# Fitting a minibinder to a putative phage head-tail adaptor

This site on a putative phage head-tail adaptor sets a tryptophan, a proline and a leucine among charged side chains of both signs. A binder has to cover the greasy surface without stranding those charges away from water or a partner.

The target sequence: MNNVLFIDPGQLTSELALEAMQPLPDGMGGYAETWSEIAMVWGRIEPVSSTQKDFGARPQPEVTHRILMCFREDISTDKRLRKAGRIFALRSVHDPDESGRYLICLAREEGR

The starting 66-residue minibinder: SLHRIEIEIEFLPEDRVLVKAAGFDDNGEVLVSFNFNPKVPSEDKLKRLIKHIVQFIVLEVRYLLQ

Backbone model:
Amino acid sequence: MNNVLFIDPGQLTSELALEAMQPLPDGMGGYAETWSEIAMVWGRIEPVSSTQKDFGARPQPEVTHRILMCFREDISTDKRLRKAGRIFALRSVHDPDESGRYLICLAREEGR
Amino acid sequence: SLHRIEIEIEFLPEDRVLVKAAGFDDNGEVLVSFNFNPKVPSEDKLKRLIKHIVQFIVLEVRYLLQ
């Protein structure tokens, strides 16, 4: 029996900037982090439920959000996603049914 | 194979659109179809939405025809 996953594009309502970090030499032997947009992607931003991760455990979960999107090959943990002033650092990226159609990104929103 | 894509966009109040989209094979059979009602406040966002819809259809049909 095959279970067929379908993630309706109507659920991918947020536009997100896919950004790559480019270290820029600062002239003093160090580097400044420079982030540039390499693509715009449509996704669904879902908060991760804390009750699912709080069976009395400490510390708190690293992941704050799950972001669903259409499959693409250039999403990896060295990238980040931006929506306006919100930054999502990617912790993992996987294809939920290995069909080459979708990605699920587990992310931590910076500043939280 | 994917032979035809139809995208119907109905403009509604408050910058909303109703999207009805489908991909068809050579025989006119529906390979994929969906609808949704996003907020589209600008022409630039409409263009990006259309690109998103087309990319989605292509990926779904590619999977179905493997």

The binder meets the target with its first helix and third strand. Each variant is made from the best design so far, the incumbent, and compared with it. All structures are predicted, and every binding verdict is computed from them rather than measured.

## His52 to Asn

Can asparagine stand in for His52 on the binder's helix? The variant ranks worse. Histidine lies against the target's Leu12 and Trp42, whereas the asparagine version cannot be placed with confidence. A small amide probably covers these hydrophobic groups less well than a ring.

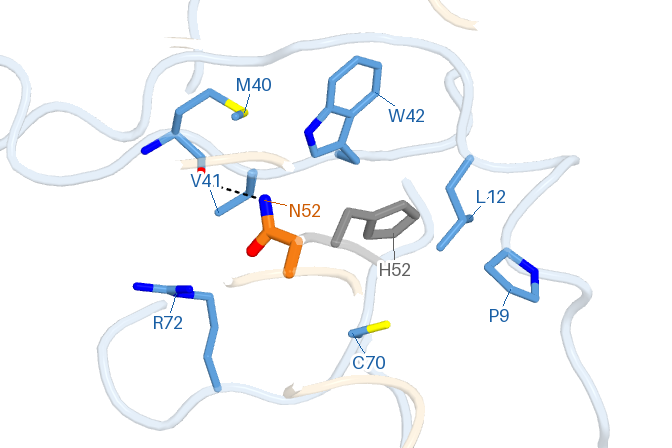
His52 to Asn, with the old side chain gray, the new one orange and target residues, including Leu12 and Trp42, blue. Each close-up shows one of several predicted models, with close polar atoms joined by dashes; the discussion ignores those that don't recur across predictions.

## Tyr63 to His

What about a smaller ring, histidine, in place of Tyr63? Predicted binding is weaker. Tyrosine rests on the target's loop at Ser99 and Arg101, and with histidine the docking becomes uncertain. The broader ring may offer arginine a better surface.

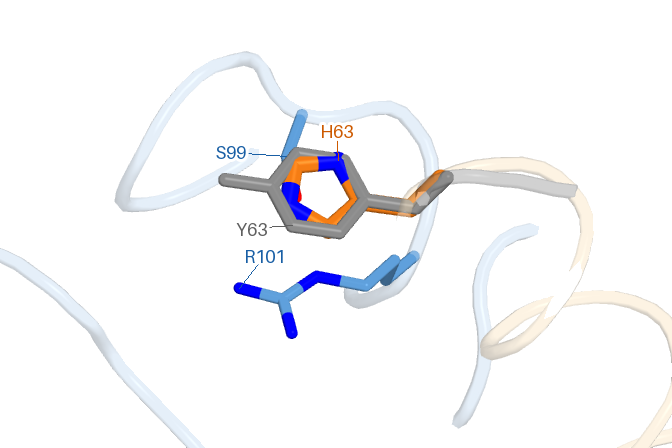
Tyr63 to His beside target Ser99 and Arg101.

## Glu60 to Tyr

How does tyrosine fare in place of Glu60? It ranks worse. The helix's glutamate touches target Phe6, forms a salt bridge with Arg101 and hydrogen bonds to Tyr102. No reliable pose emerges with tyrosine, plausibly because a neutral ring cannot supply the charge pairing.

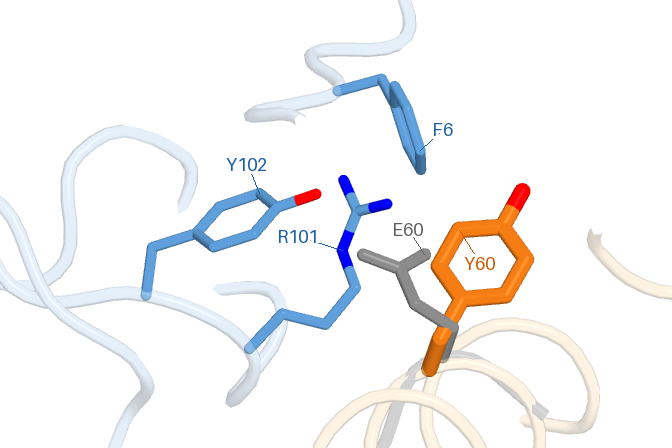
Glu60 to Tyr, laid onto the earlier design's pose, with target Phe6, Arg101 and Tyr102.

## His52 to Ile

Does His52 to Ile suit the hydrophobic neighbours? This mutation weakens predicted binding. Histidine's fit against target Leu12 and Trp42 gives way to an uncertain placement. Together with the asparagine result, this suggests that the flat ring matters more than polarity or greasiness alone.

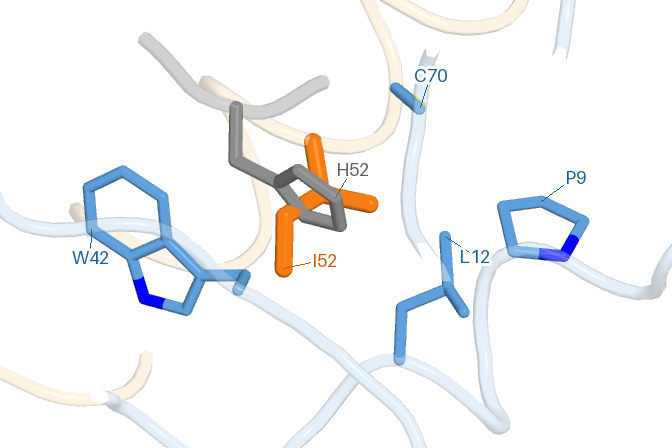
His52 to Ile near target Leu12 and Trp42.

## Tyr63 to Asp

What happens when Tyr63 becomes a negatively charged aspartate? The design ranks worse. Although an acid could in principle pair with target Arg101, no dependable arrangement is found. Losing the ring that covers that arginine and Ser99 is a likely cost.

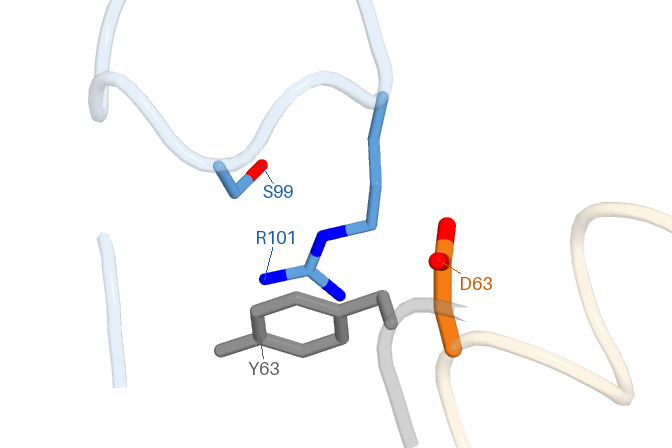
Tyr63 to Asp with target Ser99 and Arg101.

## Leu59 to Ala

Does trimming Leu59 to alanine matter? The ranking hardly moves, and the starting design remains the incumbent. From the helix, leucine only grazes target Cys70, Phe71, Gly100 and Arg101, while alanine just brushes Arg101. Such light contacts apparently contribute little.

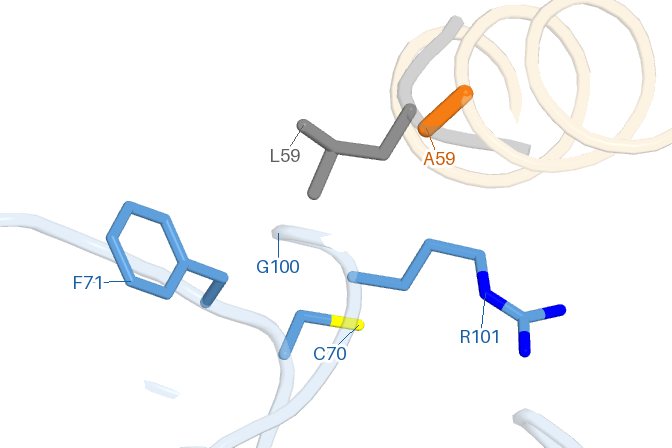
Leu59 to Ala near target Cys70, Phe71, Gly100 and Arg101.

## Phe36 to Met

Can flexible methionine replace Phe36 on the third strand? Predicted binding is stronger, and this variant becomes the incumbent. Both side chains sit against target Gly10, but binder Pro38 now also meets target Thr13. Glycine leaves its backbone exposed, and a pliable chain may follow that surface more closely, letting the nearby binder loop settle.

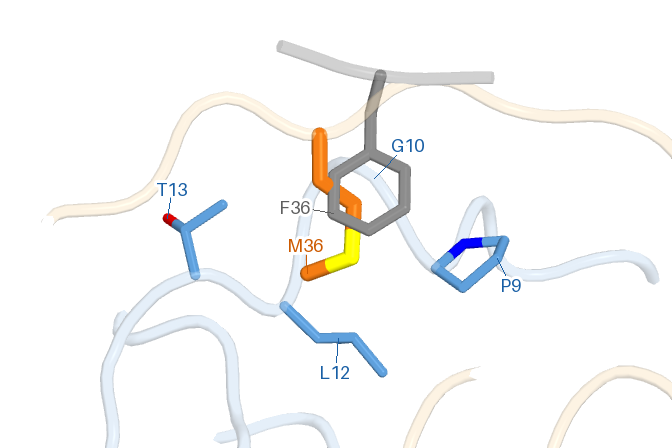
Phe36 to Met beside target Gly10 and Thr13.

## Lys45 to Val

How does the helix take Lys45 to Val? The variant ranks better, so Val45 is carried forward with Met36. Lysine lies against target Glu15 and Trp42, without a salt bridge, and valine keeps only the tryptophan contact. A compact hydrocarbon may cover the indole without the cost of partly burying a charge.

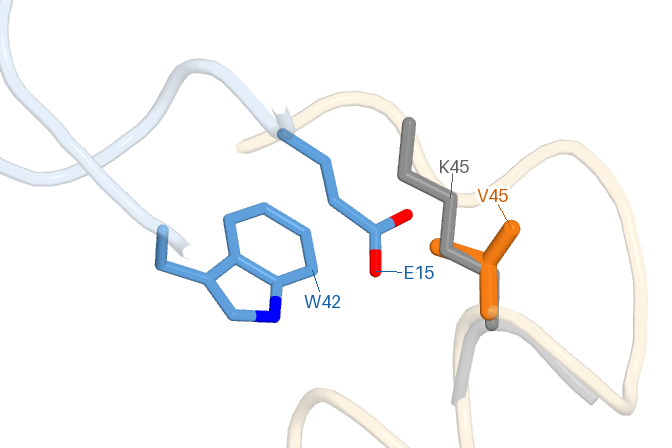
Lys45 to Val with target Glu15 and Trp42.

## Asn37 to His

Does Asn37 to His, in a binder loop, make a difference? Predicted binding is essentially unchanged, and asparagine stays. Either residue only skims target Thr13, which may explain the indifference.

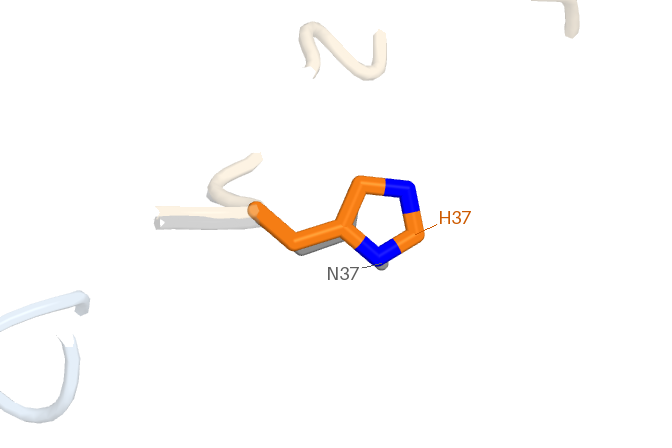
Asn37 to His, with no target residue close enough to be drawn.

## Phe56 to Pro

What does proline do in place of Phe56? It ranks about level with the incumbent and is not kept. Phenylalanine now contacts target Pro9 and Tyr102, while proline contacts Pro9 and Cys70. Elsewhere, binder Arg48 gains packing against target Glu15, and binder Gln55 meets target Cys70 and hydrogen bonds to the backbone of target Phe71. These gains might offset the strain that proline usually puts on a helix.

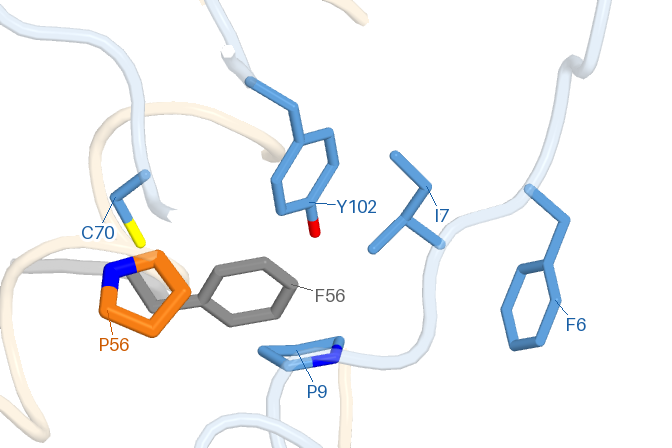
Phe56 to Pro among target Pro9, Cys70 and Tyr102.

## Glu60 to Arg

What if Glu60 to Arg reverses the charge? Predicted binding is far weaker. The salt bridge to target Arg101 and the hydrogen bond to Tyr102 disappear, leaving two arginines close together. Their repulsion probably adds to the loss, and extra contact between binder Arg48 and target Glu15 does not make up for it.

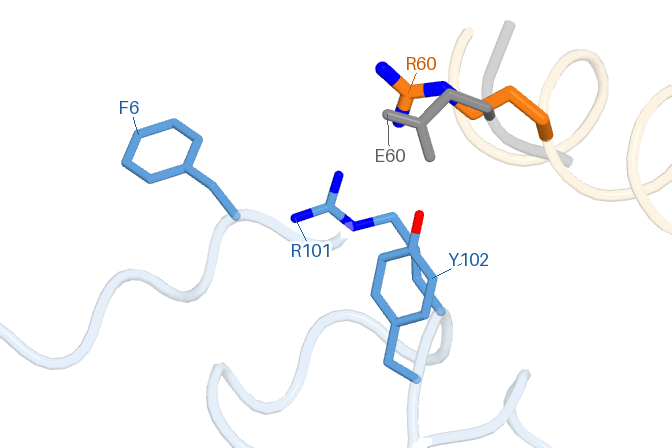
Glu60 to Arg near target Arg101 and Tyr102.

## Tyr63 to Phe

Does Tyr63 to Phe, which removes only a hydroxyl, change anything? The two rank about the same, so tyrosine remains. Both rings lean on target Ser99 and Arg101. Given the histidine and aspartate results, the six-membered ring seems to be the useful part.

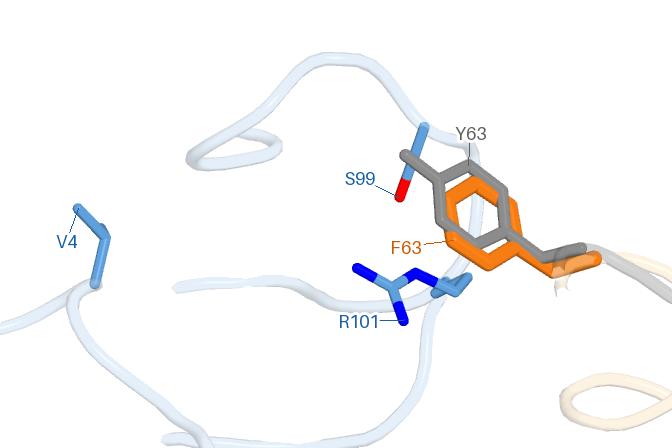
Tyr63 to Phe beside target Ser99 and Arg101.

## Arg48 to Met

Can methionine, long but neutral, substitute for Arg48? It ranks far worse. The incumbent's arginine reaches from the helix to form a salt bridge with target Glu15 and lie against Met40. Methionine leaves the binder's position in doubt, suggesting that hydrophobic length cannot replace the ion pair.

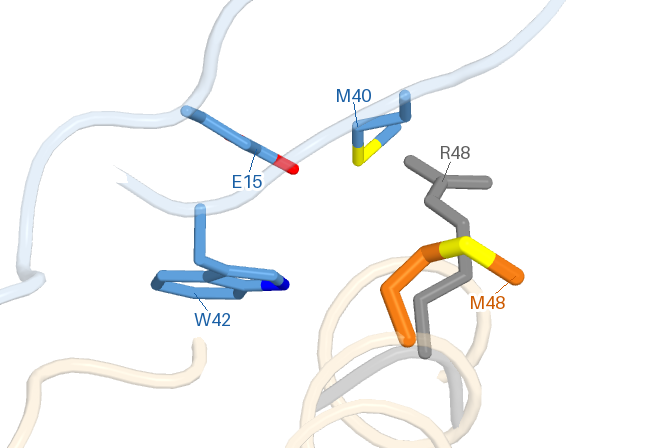
Arg48 to Met with target Glu15, Met40 and Trp42.

## Arg48 to Val

And short, branched valine in place of Arg48? Again, predicted binding is much weaker. No trustworthy pose replaces the one in which arginine engages target Glu15 and Met40. Valine lacks the charge for the first and probably the reach for the second.

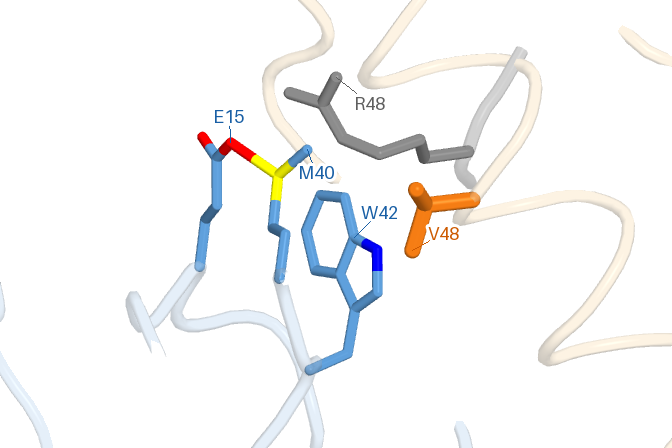
Arg48 to Val near target Glu15, Met40 and Trp42.

## Phe56 to Val

How does Phe56 to Val compare? It ranks far better and joins Met36 and Val45 in the incumbent. Valine keeps the contact with target Pro9 and gives up Tyr102, against which binder Glu60 now nestles. Phenylalanine may have crowded this spot. Proline is small too, but valine retains the backbone hydrogen bond donor that a helix uses, which could explain their different outcomes.

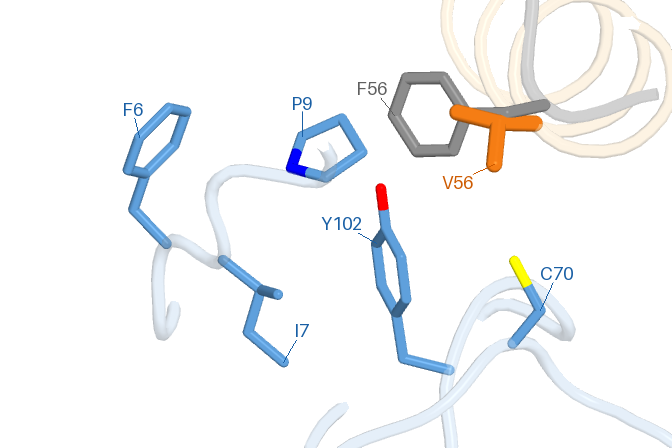
Phe56 to Val among target Pro9, Cys70 and Tyr102.

## Pro38 to Phe

What comes of replacing the loop's Pro38 with phenylalanine? Predicted binding weakens sharply. Both residues touch target Thr13 and Trp42, so the contacts do not explain the drop. One possibility is that proline's rigidity holds the loop in shape.

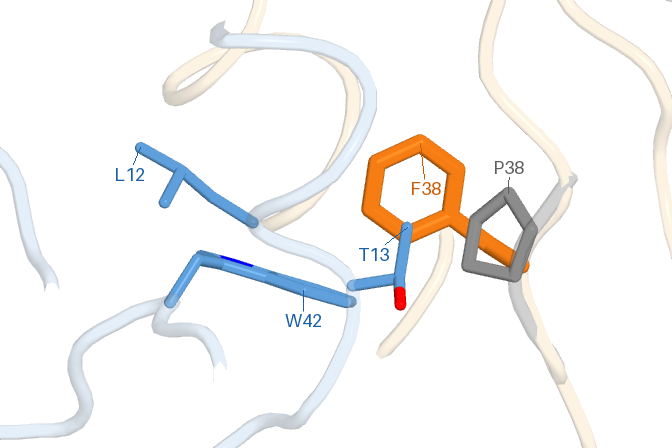
Pro38 to Phe beside target Thr13 and Trp42.

## Arg48 to Lys

Is lysine, also positive, interchangeable with Arg48? No, it ranks far worse. Lysine keeps the contact with target Met40 but loses the salt bridge to Glu15. New contacts from binder Val45 to target Glu15 and binder Gln55 to target Cys70 do not compensate. Arginine's longer reach and forked guanidinium group appear to matter beyond charge alone.

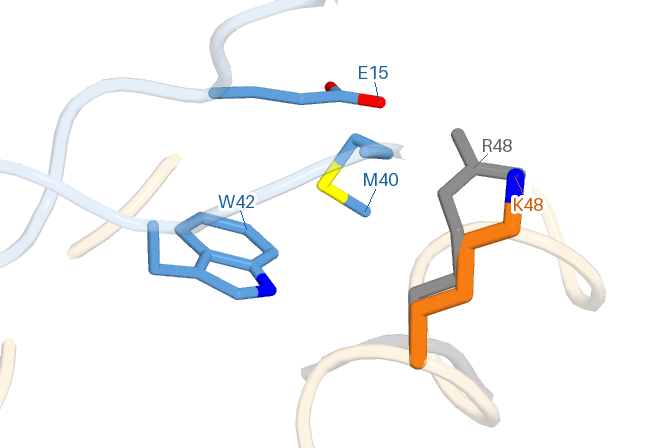
Arg48 to Lys with target Glu15, Met40 and Trp42.

## The final design

The best design of the series combines Phe36 to Met, Lys45 to Val and Phe56 to Val. It ranks far better than the start, and its interface is predicted with confidence.

Its sequence: SLHRIEIEIEFLPEDRVLVKAAGFDDNGEVLVSFNMNPKVPSEDVLKRLIKHIVQVIVLEVRYLLQ

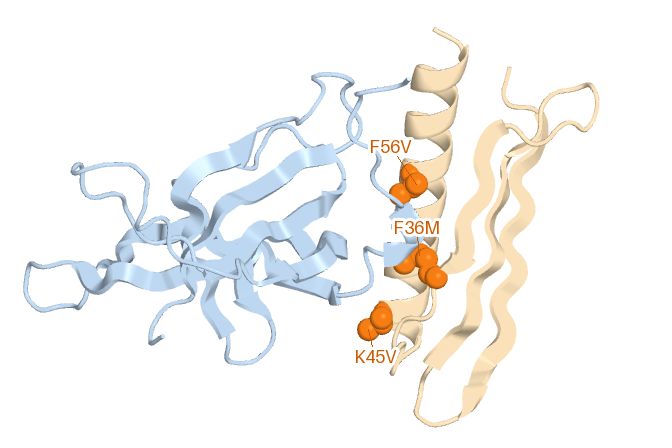
The whole final complex, with the target pale blue, the binder pale orange and side chains that differ from the start as orange spheres.

## What this target wants

The predictions favor two charged anchors on the binder's helix: arginine at 48 for target Glu15, and glutamate at 60 for target Arg101 and Tyr102. Around them, they favor closely fitted packing. Binder Pro38, Val45, Leu49 and His52 gather on target Trp42, while binder Phe34 and a compact Val56 cover target Pro9. Flexible methionine at 36 suits target Gly10 and Thr13, and either tyrosine or phenylalanine at 63 suits target Ser99 and Arg101. Binder positions 37 and 59 tolerate the one substitution tried at each.

The changes to avoid, by these predictions, are replacing either anchor (even arginine with lysine), putting a positive charge at 60, trading His52 for asparagine or isoleucine, giving up the six-membered ring at 63, and placing bulky phenylalanine at 38 or 56.